# Nanobody variants against a UBP-type domain

The target was a UBP-type domain-containing protein, possibly just one domain of it.

Target sequence: MTQPRWRAEPVDGHQPVCTHQPGLPEPVSVAAATECEDCVREGTSWVHLRRCLACQHVGCCDSSPQRHATSHWQAATHPVVASAEPGERWAWCYADEVLLVPAS

Starting nanobody: QVQLVESGGGVVQPGRSLRLSCAASGFTSEPLFAGWYRQAPGKQRELVAYINTPGGVIRYADSVKGRFTISRDNSKNTMYLQMNSLKPEDTAVYYCARISSGGTIDWYWGQGTQVTVSS

Predicted starting complex, target first:
Amino acid sequence: MTQPRWRAEPVDGHQPVCTHQPGLPEPVSVAAATECEDCVREGTSWVHLRRCLACQHVGCCDSSPQRHATSHWQAATHPVVASAEPGERWAWCYADEVLLVPAS
Amino acid sequence: QVQLVESGGGVVQPGRSLRLSCAASGFTSEPLFAGWYRQAPGKQRELVAYINTPGGVIRYADSVKGRFTISRDNSKNTMYLQMNSLKPEDTAVYYCARISSGGTIDWYWGQGTQVTVSS
């Protein structure tokens, strides 16, 4: 059996369960991004970028005016987004509301 | 050096309000998680309220829903806990905590501030 590539980070003293980890790319293989395509189309700005791990859509974070990564989750129901910022290795599962970090 | 400093604790009568502050300094990135925990004497530390920044999720422990409100002021790098309608069972040391999004995911804790609710 292959060990999970991602680990859910506990915040309340209990190990959280994320049922959306199968099929996720390895943390090291998640590419950084340079722009939010939706922001470019709409003429809006972003603070940080997020990459959907189901379809590779790049959206802007919730600190950005338009929150395109969250809008993508709401529309496509792709549950896991990773940071697309250089040097950051973490993901967020919207469906289970847990932070995912590299298992090793 | 990174630091979290709580303030605003004190002794108050039941039914009164307090506002706790958690000032953050030395961090180079915004938190992935920012939250309040409390520990009463003889009890395990428990989660009170938190914000997971990536998803914009705010959650509260059932025992404080409707009475406590967590918020942040990013311009001051400060998180708050507004505590209304305080009860004796809210008596505890309150800690702020943060997970930072550096190269390594790390937990950071404040030293705590005492809240005592008694007649």

The site combined strand residues, including the target's Trp92, Glu97 and Leu99, with loop residues such as Glu9, Val11 and Trp90. All structures and binding effects here came from computation, not measurement. Numbering is sequential along each chain and follows no antibody scheme. Every mutation was in the binder.

## CDR3 and the target's strands and loops

Trial 1 assessed Ile99 to Arg in CDR3, and the variant was predicted to bind less strongly than the starting design. The isoleucine had rested against target Leu99. Arginine gave no reliable pose, so a mismatch between its long, charged side chain and that nonpolar spot was only an inference.

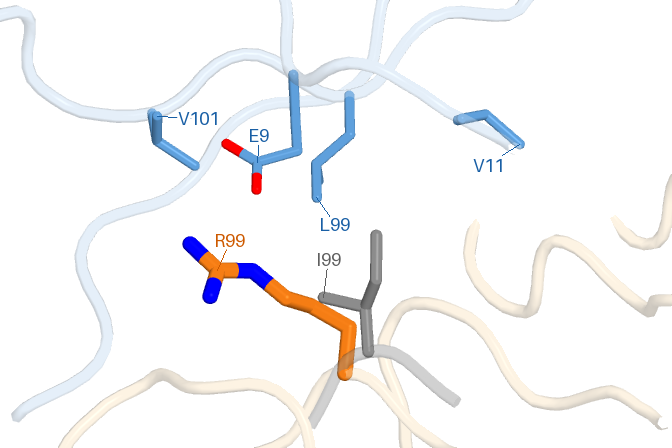
Ile99 to Arg, with the old side chain gray, the new one orange, and target Glu9, Val11, Leu99 and Val101 blue. In every panel, a dashed line is a polar contact in that particular model; the text counts only contacts that most of the models share.

With Ser101 to Trp in trial 2, binding was expected to increase. Serine had only grazed target Glu88 and Trp90, whereas tryptophan lay along the loop from Gly87 to Trp90 and hydrogen-bonded to the Gly87 backbone. The broader contact apparently outweighed a lost hydrogen bond between binder Glu30 and target Ser63. Trp101 was carried forward.

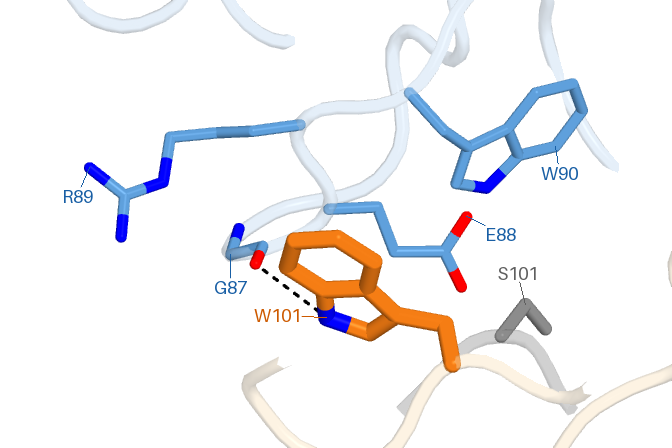
Ser101 to Trp, with target Gly87, Glu88, Arg89 and Trp90.

## Around target Asp62 and Leu99

For trial 3, Gly56 to Asn in CDR2, the model indicated greatly impaired binding. Glycine had lightly touched target Asp62, and the variant could not be placed with confidence. The loop may have lacked room for asparagine.

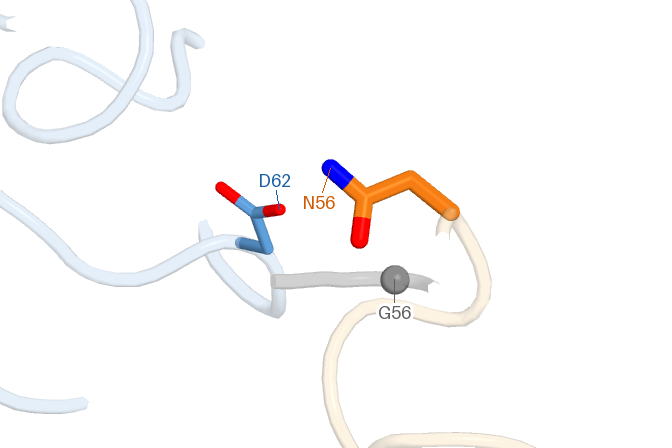
Gly56 to Asn, laid onto the earlier design's pose, with target Asp62.

In trial 4, Ile99 to Trp, predicted binding trailed far behind the best design so far. No dependable pose showed what replaced the contact with target Leu99. Since both arginine and tryptophan fared poorly, size seemed a likelier shared problem than charge.

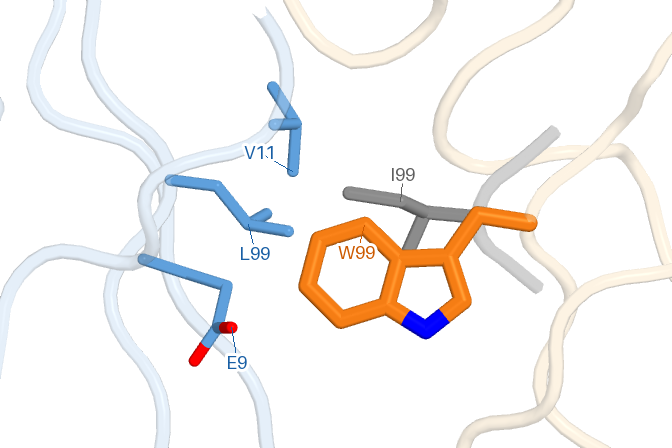
Ile99 to Trp, with target Glu9, Val11 and Leu99.

After Gly56 to Lys in trial 5, modelled binding moved sharply downward. Glycine's neighbor on the target, Asp62, offered an opposite charge, but the lysine variant had no convincing placement. A nearby acid was apparently not enough to compensate for a long side chain.

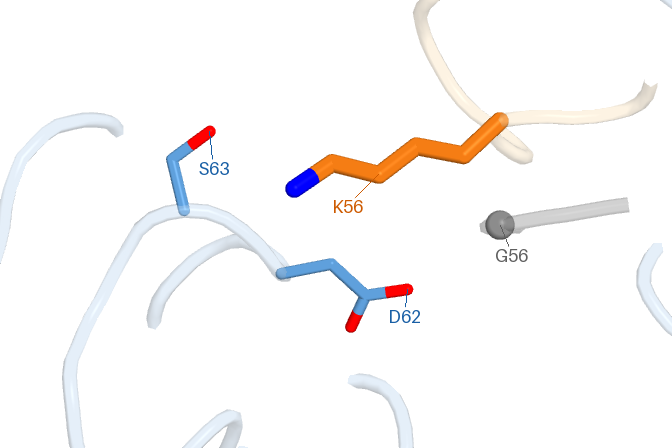
Gly56 to Lys, with target Asp62 and Ser63.

## The CDR1 loop

Trial 6 assessed Leu32 to Asp, which was predicted to bind far less strongly than the best design so far. Leucine had nestled against target Trp90 and Leu99. The variant's pose was uncertain, but stripping water from a carboxylate to bury it against these hydrophobic residues would probably be costly.

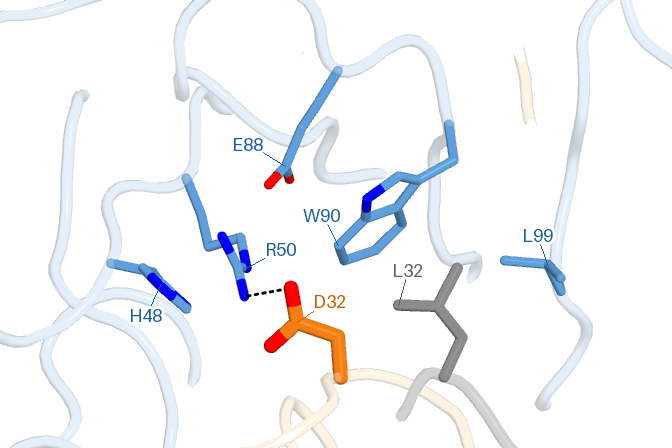
Leu32 to Asp, with target His48, Arg50, Glu88, Trp90 and Leu99.

With Pro31 to Asp in trial 7, binding was expected to increase greatly. Neither residue kept a consistent contact with the target, so contacts did not explain the gain. A change in loop shape or flexibility on replacing proline was one possibility. Asp31 was kept alongside Trp101.

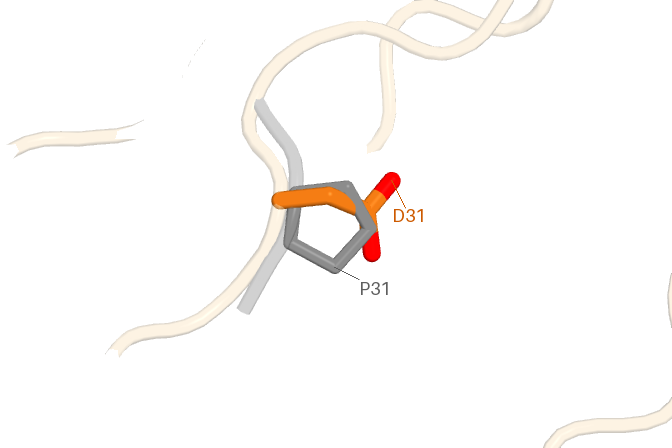
Pro31 to Asp, with no target residue close enough to be drawn.

## The CDR2 glycines

Trial 8 repeated Gly56 to Asn, now with Asp31 present, and the model reported severely impaired binding. Glycine had no persistent target contact in this design, and asparagine again left the pose unresolved. This hinted that the position mattered for the loop's shape or fit more than for any direct interaction.

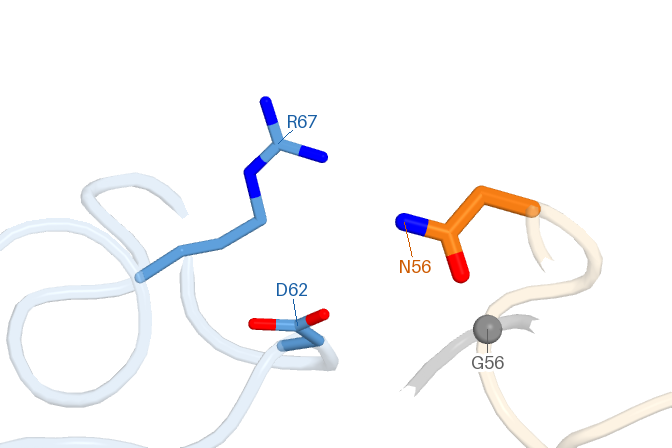
Gly56 to Asn, laid onto the earlier design's pose, with target Asp62 and Arg67.

In trial 9, Gly55 to Leu, computed binding fell short of the best design so far. Glycine had brushed target Asp62 and Trp92. Leucine pressed against target Trp92 and Tyr94, but binder Val57 lost its packing with target Trp92 and Glu97. The new contacts seemed to come at a neighbor's expense.

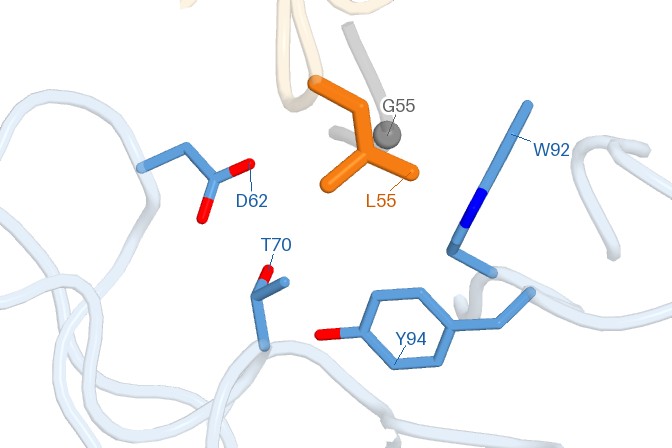
Gly55 to Leu, with target Asp62, Thr70, Trp92 and Tyr94.

## The target's tryptophans and its Val11 loop

After trial 10 returned Trp101 to Ser, modelled binding dropped steeply. Serine hydrogen-bonded to target Glu88 and still met Trp90, but gave up the Gly87 backbone bond and the packing along the rest of that loop. A small polar residue apparently could not replace the broad indole ring.

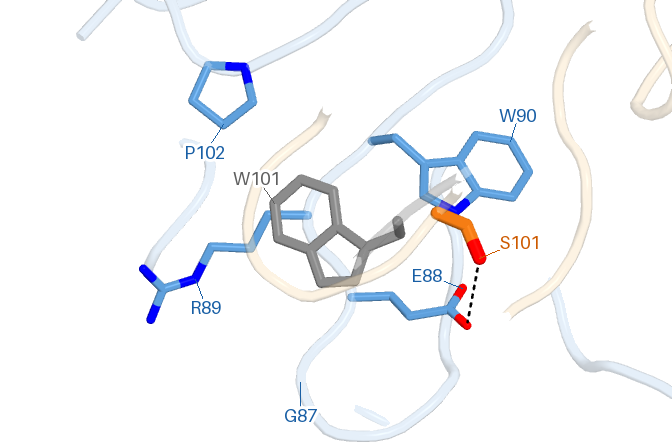
Trp101 to Ser, with target Gly87, Glu88, Arg89, Trp90 and Pro102.

Trial 11 assessed Val57 to Tyr in CDR2, and predicted binding was much weaker. Both side chains lay against target Trp92 and Glu97, so the larger ring gained no new partner, while binder framework residue Leu47 lost contact with target Val11. The extra bulk may have shifted how the nanobody sat.

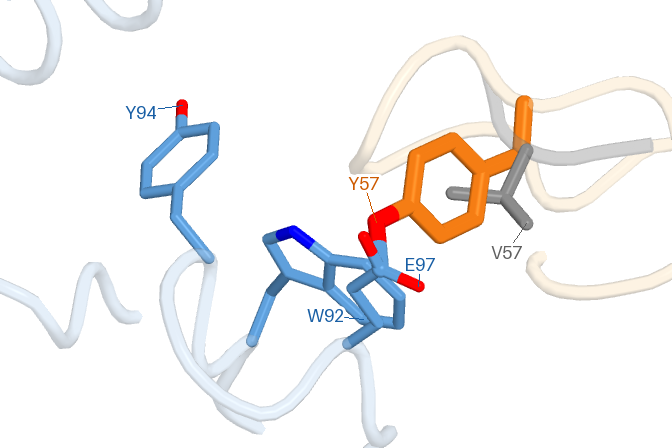
Val57 to Tyr, with target Trp92, Tyr94 and Glu97.

With Trp107 to Arg in CDR3, in trial 12, binding was expected to decrease. Tryptophan had hydrogen-bonded to target Glu9 and covered Val11. Arginine instead formed a salt bridge with Glu9 and a hydrogen bond to the backbone of target Pro10, while binder Ile99 lost its contact with target Leu99. These polar gains probably did not repay the lost hydrophobic packing.

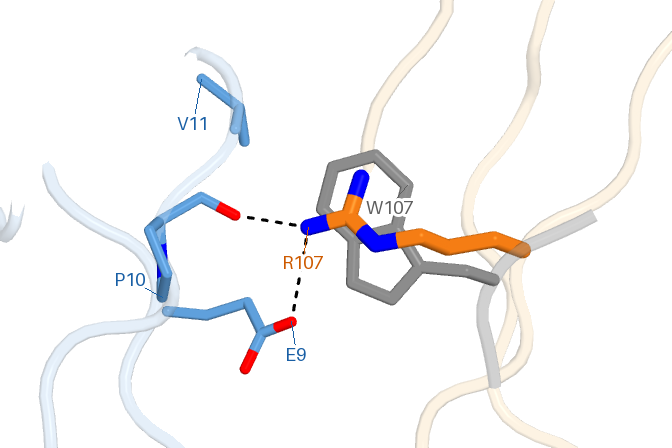
Trp107 to Arg, with target Glu9, Pro10 and Val11.

For trial 13, Asn52 to Phe in CDR2, the model indicated improved binding. Asparagine had leaned on target Trp92 alone, whereas phenylalanine reached both Trp92 and Val11. A nonpolar ring plausibly suited the space between these hydrophobic residues better than an amide. Phe52 joined Asp31 and Trp101 in the best design so far.

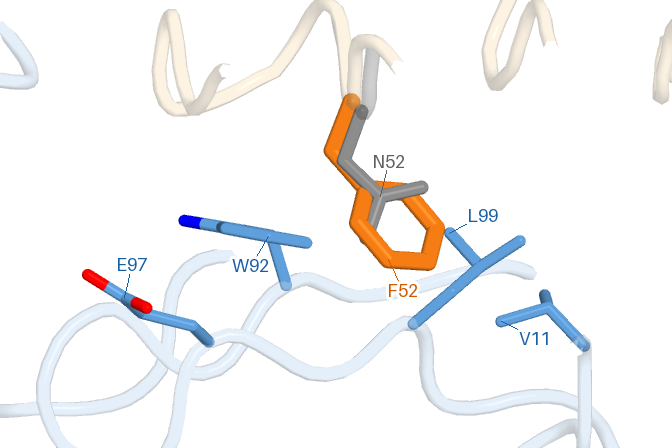
Asn52 to Phe, with target Val11, Trp92, Glu97 and Leu99.

In trial 14, Trp101 to Leu, predicted binding trailed that of the updated design. Leucine retained contact with target Glu88 and Trp90 but lost Arg89, Pro102 and the hydrogen bond to Gly87. Hydrophobicity alone seemed insufficient without tryptophan's reach and its ring NH donor.

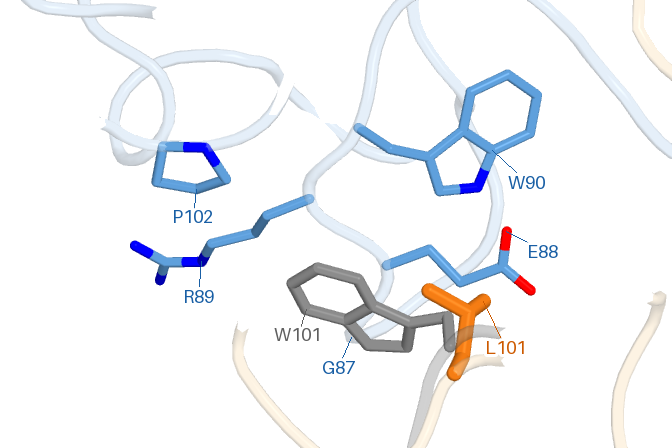
Trp101 to Leu, with target Gly87, Glu88, Arg89, Trp90 and Pro102.

## CDR2 beside target Asp62

After Gly56 to Ala in trial 15, modelled binding stayed about level. Alanine, like glycine, only skimmed target Asp62. Taken with asparagine and lysine in earlier designs, this suggested room for a methyl group but little more. Gly56 was retained.

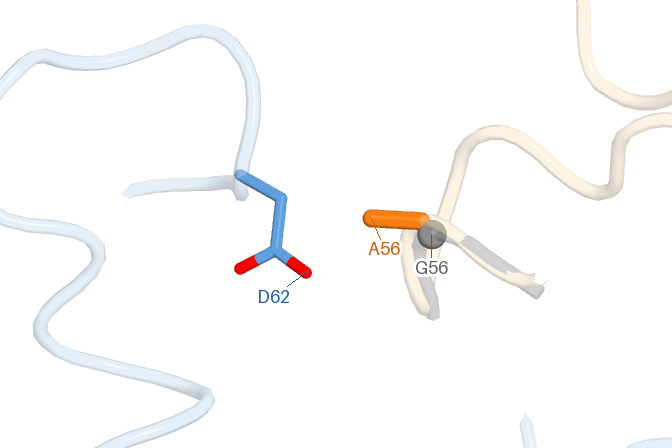
Gly56 to Ala, with target Asp62.

Trial 16 assessed Gly55 to Leu with Phe52 present, and the variant was predicted to bind far less strongly. Glycine's faint contacts with target Asp62, Trp92 and Tyr94 became firm packing with leucine. However, binder Phe52 traded target Val11 for Trp90, binder Leu47 also lost Val11, and binder Pro54 lost target Trp92. As in trial 9, filling this position appeared to disturb contacts elsewhere.

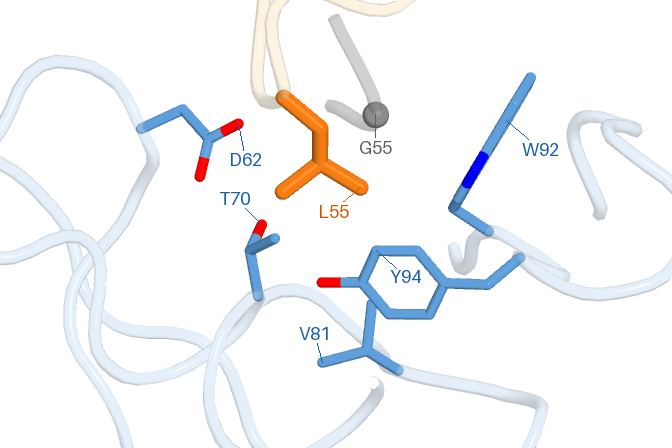
Gly55 to Leu, with target Asp62, Thr70, Val81, Trp92 and Tyr94.

## The whole interface

The best design overall carried Pro31 to Asp, Asn52 to Phe and Ser101 to Trp. It was predicted to bind far better than the start, and its interface was modelled with confidence.

Final sequence: QVQLVESGGGVVQPGRSLRLSCAASGFTSEDLFAGWYRQAPGKQRELVAYIFTPGGVIRYADSVKGRFTISRDNSKNTMYLQMNSLKPEDTAVYYCARISWGGTIDWYWGQGTQVTVSS

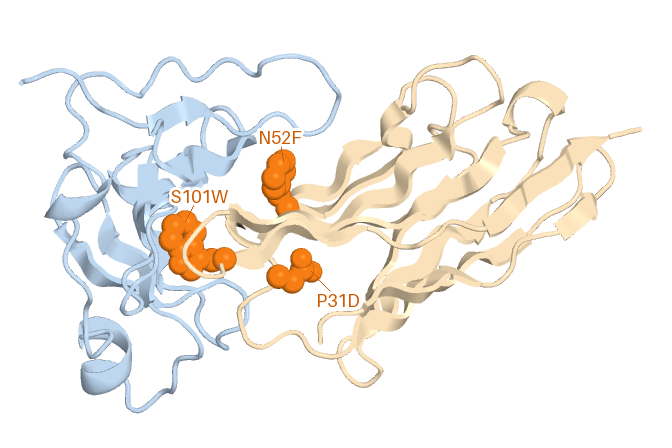
The final complex, with the target pale blue, the binder pale orange, and side chains that differ from the start as orange spheres.

The predictions favored aromatic side chains at three binder positions: Trp101 along the target's Gly87 to Trp90 loop, Phe52 between target Val11 and Trp92, and Trp107 against target Glu9 and Val11. They favored aliphatic residues at binder Leu32 and Ile99, both facing target Leu99, and at binder Val57, beside target Trp92. Elsewhere in the binder they preferred glycine at 55, glycine or alanine at 56, and aspartate over proline at 31, although that residue made no steady contact.

Salt bridges from binder Glu30 and Arg59 to target Arg50 and Glu97, respectively, and a hydrogen bond from binder Tyr37 to the target's Val11 backbone accompanied this packing, but those positions were never varied.

The predictions disfavored charge in place of hydrophobic packing at binder positions 32, 99 and 107, extra bulk at 55, 57 and 99, asparagine or lysine at 56, and smaller residues at 101. Larger side chains were favored where they reached more of the target while leaving the surrounding hydrophobic packing intact.